The starting design is an antibody Fv modelled against a DksA C4-type domain-containing protein from Actinomycetota.

Target: MEAARARSLLEAERAEIQSLLAELASVGGEDRDAERETGDKADSANPLSAEGVDDAVVESLRDRLTAIERAEKRLQDGIFGLSVRSRTPIPDERLEAMPTAELTVEEASEQP

Starting design: VH: EVTLKESGPALVKPTQTLTLTCTFSGFSLLESLLAVGWIRQPPGKALEWLANIEWDDYEVYNPSLKNRLTISKDTSKNQVVLTMTNMDPVDTATYYCAREEGLAFDVWGQGTMVTVSS VL: DIQMTQSPSSLSASVGDRVTITCLASEDVDKFVAWYQQKPGKAPKLLIYAASNLQSGVPSRFSGSGSGTDYTLTISSLQPEDFATYYCQQGGSWPLTFGGGTKVEIK

Modelled complex:
Amino acid sequence: MEAARARSLLEAERAEIQSLLAELASVGGEDRDAERETGDKADSANPLSAEGVDDAVVESLRDRLTAIERAEKRLQDGIFGLSVRSRTPIPDERLEAMPTAELTVEEASEQP
Amino acid sequence: EVTLKESGPALVKPTQTLTLTCTFSGFSLLESLLAVGWIRQPPGKALEWLANIEWDDYEVYNPSLKNRLTISKDTSKNQVVLTMTNMDPVDTATYYCAREEGLAFDVWGQGTMVTVSS
Amino acid sequence: DIQMTQSPSSLSASVGDRVTITCLASEDVDKFVAWYQQKPGKAPKLLIYAASNLQSGVPSRFSGSGSGTDYTLTISSLQPEDFATYYCQQGGSWPLTFGGGTKVEIK
């Protein structure tokens, strides 16, 4: 895969994740403000249920940002698109779908 | 700050099993793409890679020594252990543990000299 | 196993000289080459990774280049503290293998 294409894919994914994190932070903050202002416990219960899901979603999004940073480093280092374990090429089709892929599909399935 | 330190016996008799422990700090072997490897260097000679263990328990050994080597980790103690069976005087060397990140060993322990002699 | 043939085995040079050390891999290693400096009684120190990337904290007089089977470490202006043995290492295939080393002596 060409470096320019890889950079474009990573930039697009980063922008999407940052937008989602910003949106989740706004929703969480807005829910808390509404609870303090209105005192409506029914609305409070909904934010409390969503807070648990929001925390897991936020963690997942932050993990994806970290994976993007590692992929950007591989791109800078001139080794993007190669398995970090076997050094074999990761298929372009896999990189188009997951530009942060670090292992081949076969290698990823070997984990305990 | 990332550090690694080797510990084990300085003297081993022929045929005995060598056990070396690498204790590290400043990183966890649970972090994706990190590995700890063992490398040895006989006096006045070149470096020889022995084995790696990776964050996901993937183990890889130098095939010339595969039947003599076992590598394991204890992530709760930040330790990696190498055992090498049937030691011989030709195995006399300084033994290093080192962190491998992707392609290269970026941080090394100071090494421990192991002499195999009667 | 991929053999790394390192040359020269030793060299002697003056402070300020440009020094070039080469490694020839027996097979294509696709830029998975690292270079190490080792001073007497010390552990190796990583200088260059992935053929041409300077490790953090390493002086800019060190550089790496190459592709395929041919790789080079260059010291643009040799300093007194560069007296050491230098090793290349390939990571393109298991097992990881090192070159035989190049001893650099400063006059």
């Amino acid at each position: 895969m060409e470096a320019a294409r890889a950079r474009s894919l990573l930039e697009a994914e980063r922008a999407e994740i940052q937008s989602l994190l910003a949106e989740l932070a706004s929703v969480g903050g807005e829910d808390r403000d509404a609870e303090r202002e209105t005192g409506d416990k029914a609305d409070s219960a909904n934010p409390l249920s969503a807070e648990g899901v929001d925390d897991a979603v936020v963690e997942s999004l932050r993990d994806r940002l970290t994976a993007i940073e590692r992929a950007e480093k591989r791109l800078q280092d001139g080794i993007f698109g190669l398995s970090v374990r076997s050094r074999t090429p990761i298929p372009d089709e896999r990189l188009e779908a997951m530009p942060t892929a670090e292992l081949t599909v076969e290698e990823a399935s070997e984990q305990p | 700050e990332v550090t690694l330190k080797e510990s084990g016996p300085a003297l081993v008799k022929p045929t005995q099993t060598l056990t070396l422990t690498c204790t590290f700090s400043g990183f966890s072997l649970l972090e994706s793409l990190l590995a700890v490897g063992w490398i040895r260097q006989p006096p006045g000679k070149a470096l020889e890679w022995l084995a790696n263990i990776e964050w996901d328990d993937y183990e890889v050994y130098n095939p010339s020594l595969k039947n003599r080597l076992t590598i394991s980790k204890d992530t709760s103690k930040n330790q990696v252990v190498l055992t090498m069976t049937n030691m011989d005087p030709v195995d006399t060397a300084t033994y290093y543990c080192a962190r491998e990140e992707g392609l290269a060993f970026d941080v090394w322990g100071q090494g421990t000299m192991v002499t195999v002699s009667s | 196993d991929i053999q790394m043939t390192q040359s020269p085995s030793s060299l002697s040079a003056s402070v300020g000289d440009r020094v070039t050390i080469t490694c020839l891999a027996s097979e294509d290693v696709d830029k998975f080459v690292a270079w190490y400096q080792q001073k007497p009684g010390k552990a190796p120190k990583l200088l260059i990774y992935a053929a041409s990337n300077l490790q953090s904290g390493v002086p800019s007089r060190f550089s790496g280049s190459g592709s395929g089977t041919d790789y080079t470490l260059t010291i643009s202006s040799l300093q007194p503290e560069d007296f050491a043995t230098y090793y290349c290492q390939q990571g393109g295939s298991w097992p990881l293998t090192f070159g035989g080393g190049t001893k650099v002596e400063i006059k």

Numbering is sequential along each chain and follows no antibody scheme. Binder residues are labelled VH or VL, and numbered residues without a label belong to the target. All structures and outcomes here are computed predictions, and real binding may differ.

The Fv gathers around the target's Arg85, which forms salt bridges with VH Glu54 and VH Asp56, rests against VH Tyr58, and hydrogen-bonds through its backbone to VL Trp94. VH Leu33 lies against Arg70, Val84 and Glu102. VL Phe32 covers Ile79, Leu82 and Arg87, while the backbone of VL Gly91 hydrogen-bonds to Arg87. VL Tyr49 and VL Asn53 meet Asp77. Each mutant is made from, and compared with, the best design so far, called the incumbent.

## Mutant 1: VH S32Y

If VH S32Y is tested, it should come out behind the incumbent. In CDR-H1, VH Ser32 only grazes Arg70 and Glu102, and with tyrosine there the complex cannot be placed reliably. The ring may be hard to accommodate as this design sits, but no dependable contacts show why.

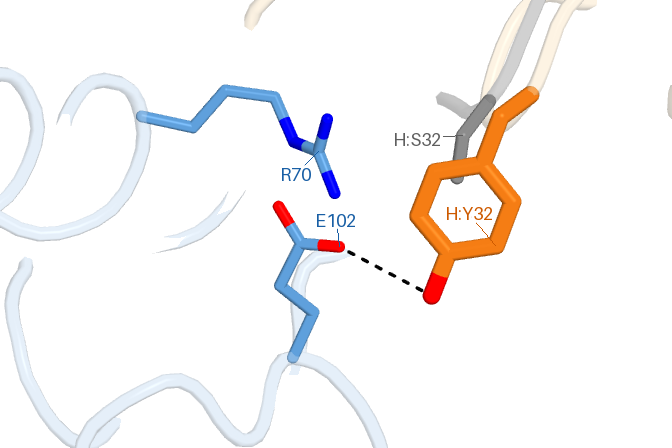
VH S32Y, with the old side chain in gray, the new one in orange, and the target's Arg70 and Glu102 in blue. Throughout, dashed lines are the polar contacts of just the one model drawn; the description keeps to bonds found in a majority of the models.

## Mutant 2: VH D57W

Swapping in VH D57W is predicted to leave the Fv about as good a binder. VH Asp57 in CDR-H2 just brushes Pro112, and tryptophan finds no lasting partner. The Fv shifts, with VH Glu100 gaining a salt bridge to Arg87 as VH Glu54 loses its own to Arg85. Such exchanges may cancel out, and the starting design stays.

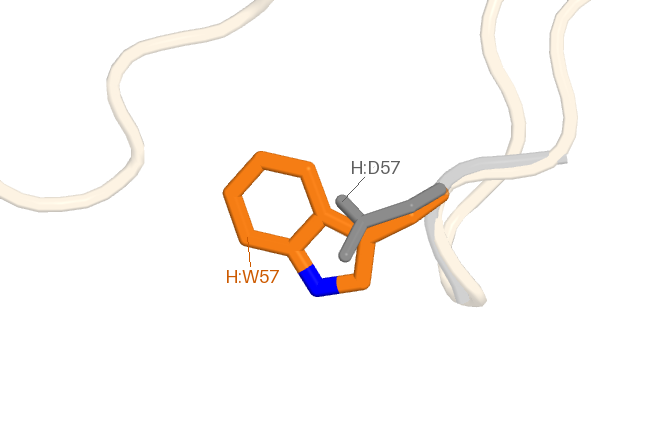
VH D57W, with the old binder laid onto the new pose and no target residue close enough to draw.

## Mutant 3: VH G102K

For VH G102K, predicted affinity is greatly improved over the incumbent. VH Gly102 in CDR-H3 has no stable contact, whereas lysine lies against Asp77 on a target helix. Its length and positive charge plausibly suit that acidic spot, although no salt bridge is seen.

The Fv also shifts. VH Ser32 settles against Arg70, VH Leu33 trades Val84 and Glu102 for Lys73 and Arg74, and VH Glu54 releases Arg85. The mutation is carried forward.

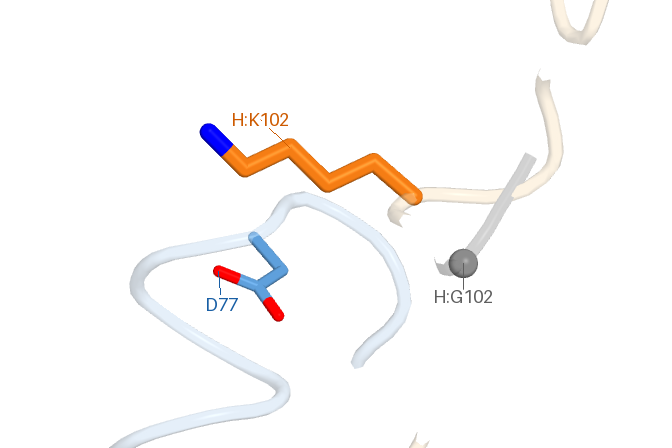
VH G102K beside the target's Asp77, with the old binder laid onto the new pose.

## Mutant 4: VL F32M

VL F32M makes predicted binding much weaker. VL Phe32 in CDR-L1 spans Ile79 and Leu82, but methionine reaches only Leu82. Both side chains are hydrophobic, so the likely difference is shape: a flat, rigid ring may cover this target loop better than a flexible chain.

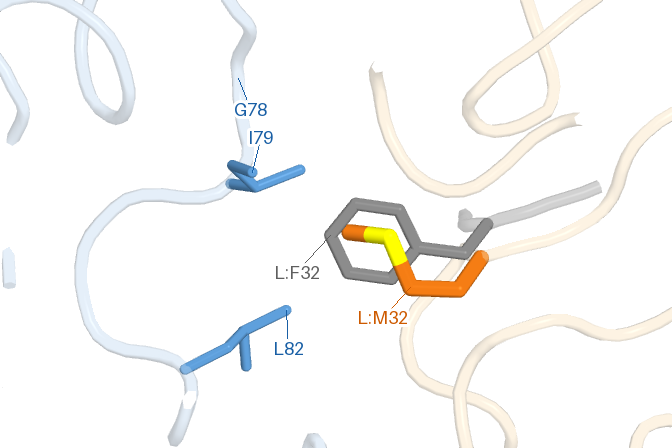
VL F32M beside the target's Gly78, Ile79 and Leu82.

## Mutant 5: VH Y58G

With VH Y58G installed, the Fv is expected to prove a far inferior binder. Glycine removes the CDR-H2 ring that rests on Arg85, and the salt bridge from VH Asp56 to that arginine goes too. A new contact between VL Phe32 and Gly78 does not compensate. The tyrosine probably holds Arg85 where its acidic partner can reach it.

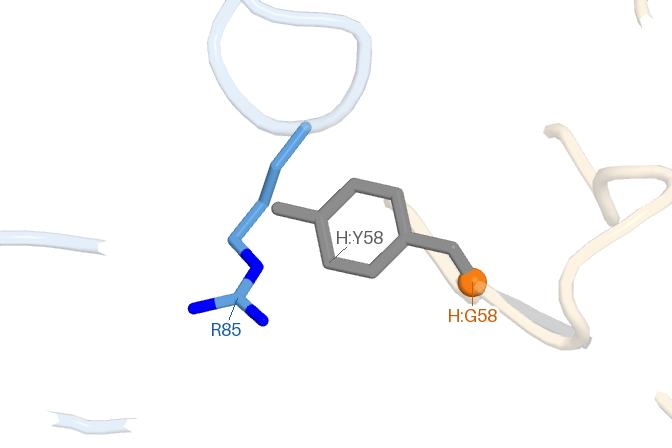
VH Y58G beside the target's Arg85.

## Mutant 6: VL W94N

Swap in VL W94N and the Fv should end up a much weaker binder. In the incumbent, VL Trp94 of CDR-L3 hydrogen-bonds to the Arg85 backbone and lies across Ser86 and Arg87. The mutant yields no trustworthy placement. Asparagine can also donate a hydrogen bond, but presumably lacks the reach and broad surface of the indole ring.

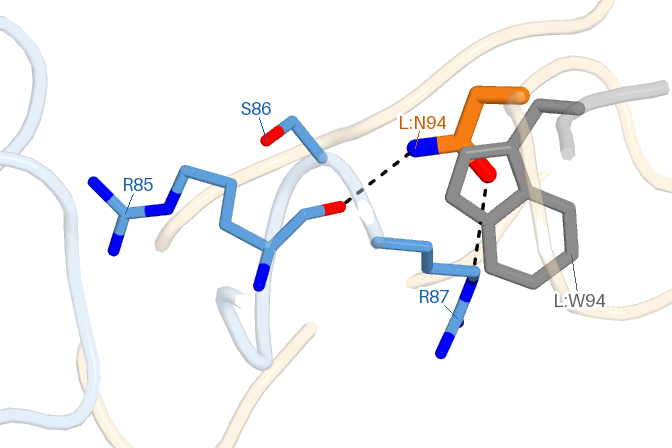
VL W94N beside the target's Arg85, Ser86 and Arg87.

## Mutant 7: VH L33A

If tested, VH L33A should fall far behind the incumbent. VH Leu33 leans on Lys73 and Arg74, whose long side chains offer nonpolar surface beneath their charged tips. With alanine, the position of the Fv becomes uncertain, perhaps because a methyl group is too small to fill that space.

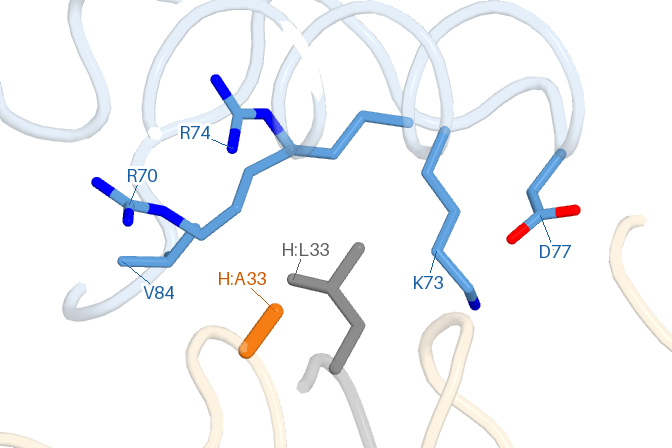
VH L33A among the target's Arg70, Lys73, Arg74, Asp77 and Val84.

## Mutant 8: VL F32Y

Swapping in VL F32Y should leave a roughly equal binder. Tyrosine keeps the contact with Leu82, gives up Ile79 and hydrogen-bonds to the backbone of Gly78. Set beside the methionine result, this suggests that an aromatic ring matters more than the Ile79 contact itself, though the new bond may also compensate. Phenylalanine stays.

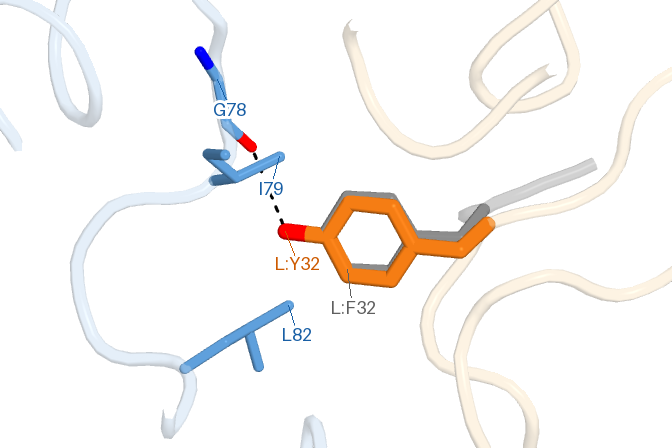
VL F32Y beside the target's Gly78, Ile79 and Leu82.

## Mutant 9: VL G91E

For VL G91E, computed affinity is sharply diminished versus the incumbent. VL Gly91 in CDR-L3 engages Arg87 through its backbone, and the glutamate mutant has no reliable docking. An acid near an arginine looks attractive, but there may be no room for it, or the loop may need a backbone shape that glycine adopts most easily.

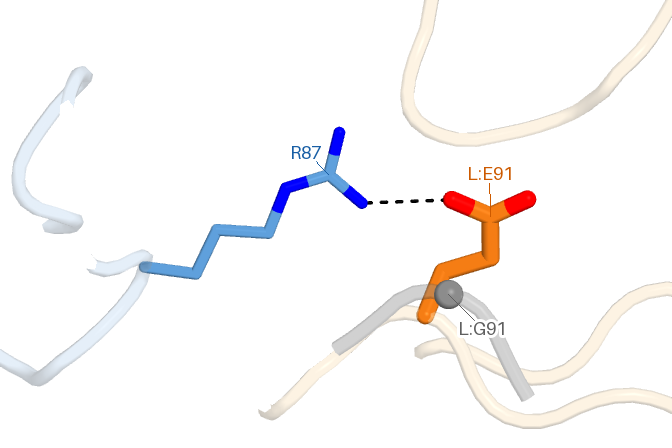
VL G91E beside the target's Arg87.

## Mutant 10: VL G92D

VL G92D makes modelled binding far weaker. VL Gly92 has only a glancing contact with Arg87, and aspartate leaves the arrangement of the complex unresolved. So faint a contact does not explain the drop. One possibility is that the carboxylate is shielded from water without finding a partner.

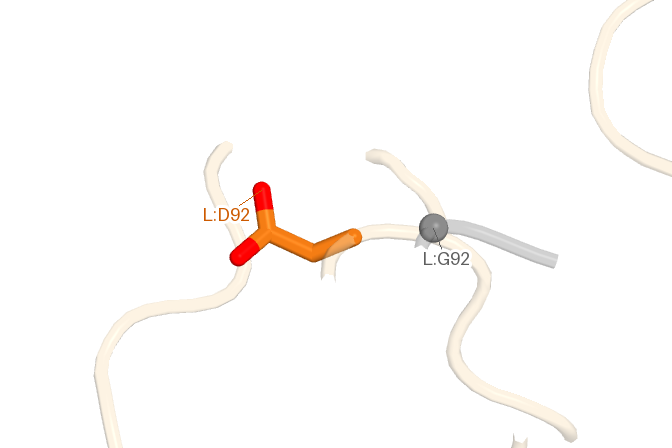
VL G92D, with no target residue close enough to draw.

## Mutant 11: VH K102N

With VH K102N installed, the Fv should prove an inferior binder. Asparagine loses the lysine's contact with Asp77 and finds no steady replacement. The Fv shifts: VH Ser32 leaves Arg70, and VH Leu33 returns from Lys73 and Arg74 to its starting partners, Arg70, Val84 and Glu102. This reversal suggests that lysine helps hold the newer pose.

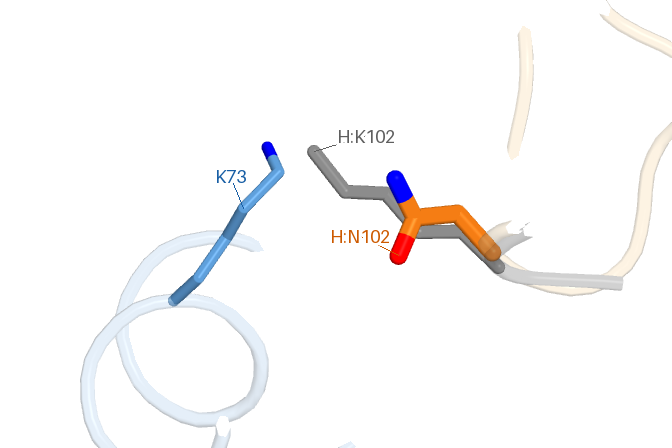
VH K102N beside the target's Lys73, with the old binder laid onto the new pose.

## Mutant 12: VL G92L

Swap in VL G92L and the Fv is predicted to end up a stronger binder. Where glycine only skims Arg87, leucine reaches Leu82, joining VL Phe32 on that hydrophobic patch. There is evidently room for a side chain, so aspartate's trouble more likely comes from its charge than its size. VL G92L joins VH G102K in the incumbent.

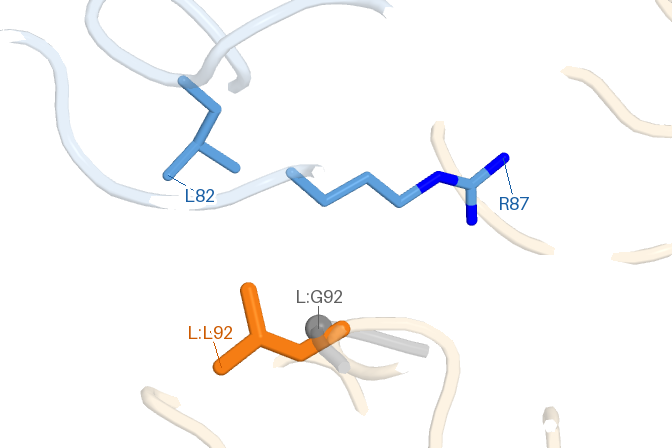
VL G92L beside the target's Leu82 and Arg87.

## Mutant 13: VH K102N

If VH K102N is tested on this new incumbent, it should come out far behind. VH Lys102 still rests on Asp77, and replacing it now leaves no dependable pose. The added leucine in VL apparently cannot stand in for what lysine provides.

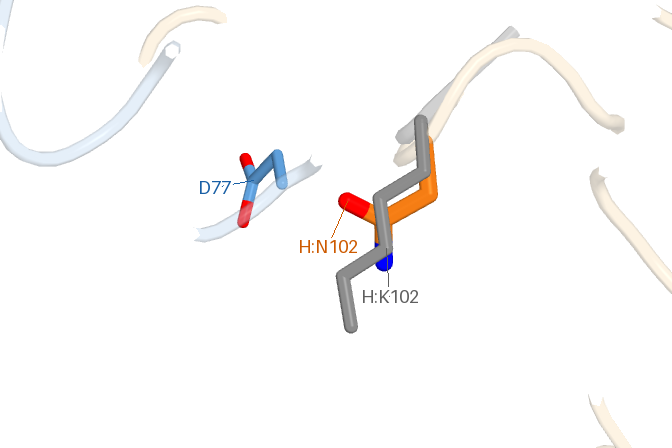
VH K102N beside the target's Asp77, with the mutant laid onto the earlier design's pose.

## Mutant 14: VH S32Y

Swapping in VH S32Y is now expected to leave the Fv a stronger binder. Serine touches only Arg70, while tyrosine lies against Arg70, Lys73, Arg74 and Glu102 and hydrogen-bonds to Arg74 and Glu102. VH Leu33 gives up Lys73 and Arg74 and moves onto Ile79.

The same mutation is unfavorable in the starting design. The shift that comes with VH G102K may position the ring better, but VL G92L is also present, so their roles cannot be separated. VH S32Y is carried forward with both.

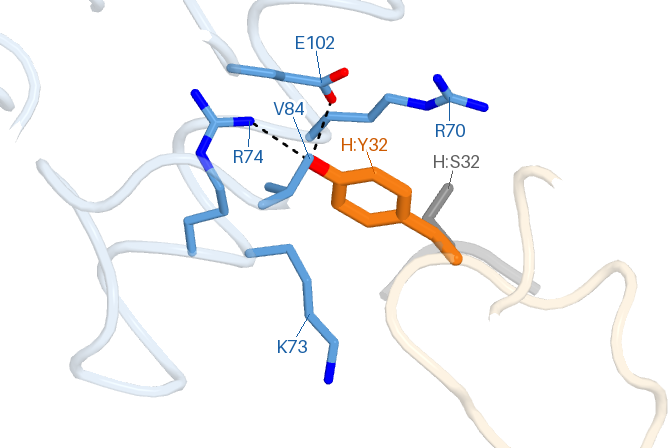
VH S32Y among the target's Arg70, Lys73, Arg74, Val84 and Glu102.

## Mutant 15: VL F32Y

For VL F32Y, predicted affinity is roughly retained from the incumbent. Tyrosine again keeps Leu82 and exchanges Ile79 for a hydrogen bond to the Gly78 backbone. The trade appears neutral in both backgrounds, and the incumbent is unchanged.

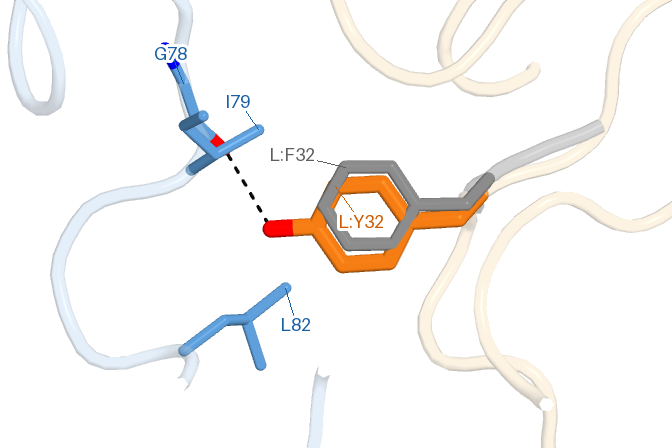
VL F32Y with the target's Gly78, Ile79 and Leu82.

## Mutant 16: VH L103P

VH L103P is expected to make binding much weaker. VH Leu103 in CDR-H3 touches both Ile79 and Arg87, while proline keeps only Ile79. Although VH Leu33 regains Lys73, VH Glu54 loses a salt bridge to Arg87 and VL Leu92 leaves Leu82. Proline's constrained backbone may reshape the loop and disturb its neighbors.

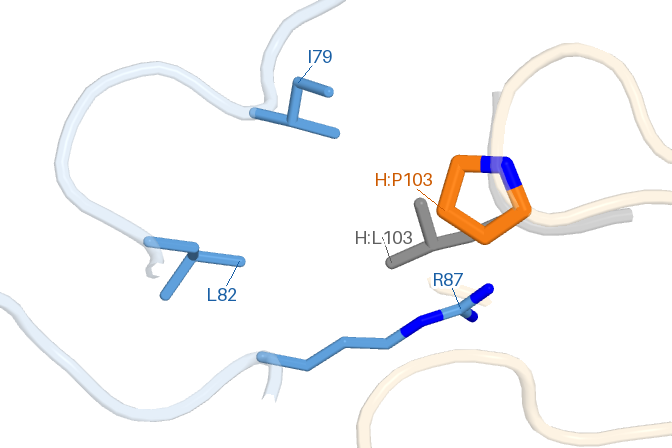
VH L103P beside the target's Ile79, Leu82 and Arg87.

## Mutant 17: VH L103D

With VH L103D installed, the Fv is predicted to prove a far inferior binder. Aspartate stays against Arg87 and even forms a salt bridge with it, but loses Ile79. VH Tyr32 also stops resting on Arg74, while VH Leu33 picks up Lys73. The new charge pair probably cannot repay the cost of losing hydrophobic contact and stripping water from a carboxylate.

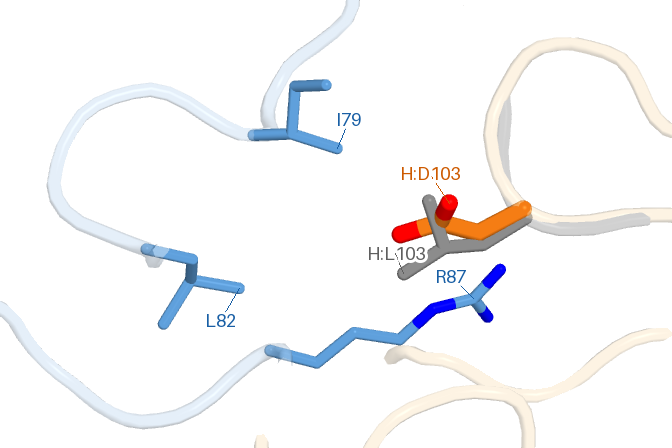
VH L103D beside the target's Ile79, Leu82 and Arg87.

## Mutant 18: VH Y32F

Swap in VH Y32F and the Fv should end up binding much like the incumbent. Phenylalanine loses the hydrogen bonds to Arg74 and Glu102 but covers the same target residues, and VH Leu33 regains Arg74. The ring therefore seems to supply most of tyrosine's benefit. The incumbent keeps tyrosine.

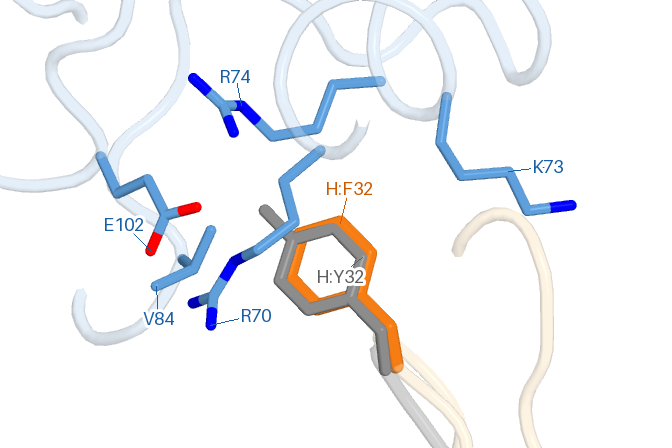
VH Y32F among the target's Arg70, Lys73, Arg74, Val84 and Glu102.

## The resulting design and what the target wants

The best design overall carries VH S32Y + VH G102K + VL G92L. It is predicted to bind far better than the starting design, and its interface is modelled with confidence.

Final design: VH: EVTLKESGPALVKPTQTLTLTCTFSGFSLLEYLLAVGWIRQPPGKALEWLANIEWDDYEVYNPSLKNRLTISKDTSKNQVVLTMTNMDPVDTATYYCAREEKLAFDVWGQGTMVTVSS VL: DIQMTQSPSSLSASVGDRVTITCLASEDVDKFVAWYQQKPGKAPKLLIYAASNLQSGVPSRFSGSGSGTDYTLTISSLQPEDFATYYCQQGLSWPLTFGGGTKVEIK

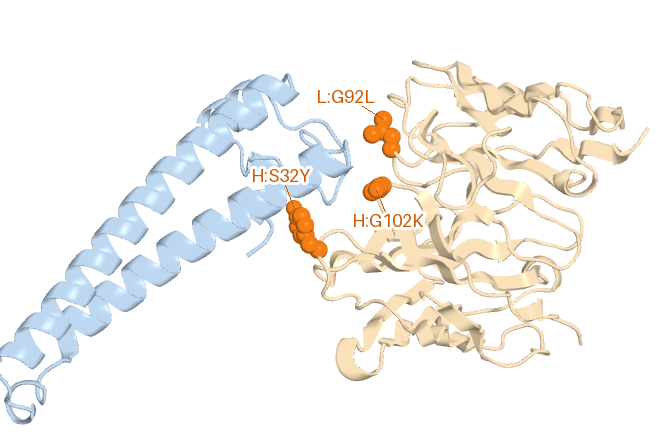
The final complex, with the target in pale blue, the binder in pale orange, and side chains that differ from the start as orange spheres.

Along the target's helical stretch from Arg70 to Asp77, the predictions favor lysine at VH 102 facing Asp77 and an aromatic ring at VH 32 lying across the basic side chains. Tyrosine and phenylalanine serve about equally, but the ring's benefit appears only in the design already carrying VH Lys102 and VL Leu92.

On the loop patch formed by Ile79, Leu82 and Val84, they favor hydrophobic bulk: leucines at VH 33, VH 103 and VL 92, and phenylalanine or tyrosine at VL 32. Around Arg85 and Arg87, they favor keeping the rings of VH Tyr58 and VL Trp94, along with glycine at VL 91. VH Asp56 pairs with Arg85, and VH Glu54 and VH Glu100 with Arg87, though no mutant tests these acids directly.

The predictions disfavor shrinking the large contact residues, replacing the ring at VL 32 with methionine, or putting proline at VH 103. They also disfavor new acids at VL 91, VL 92 and VH 103, despite the nearby Arg87. This site is rich in positive charge, yet its predicted gains come with side chains that add close-fitting surface.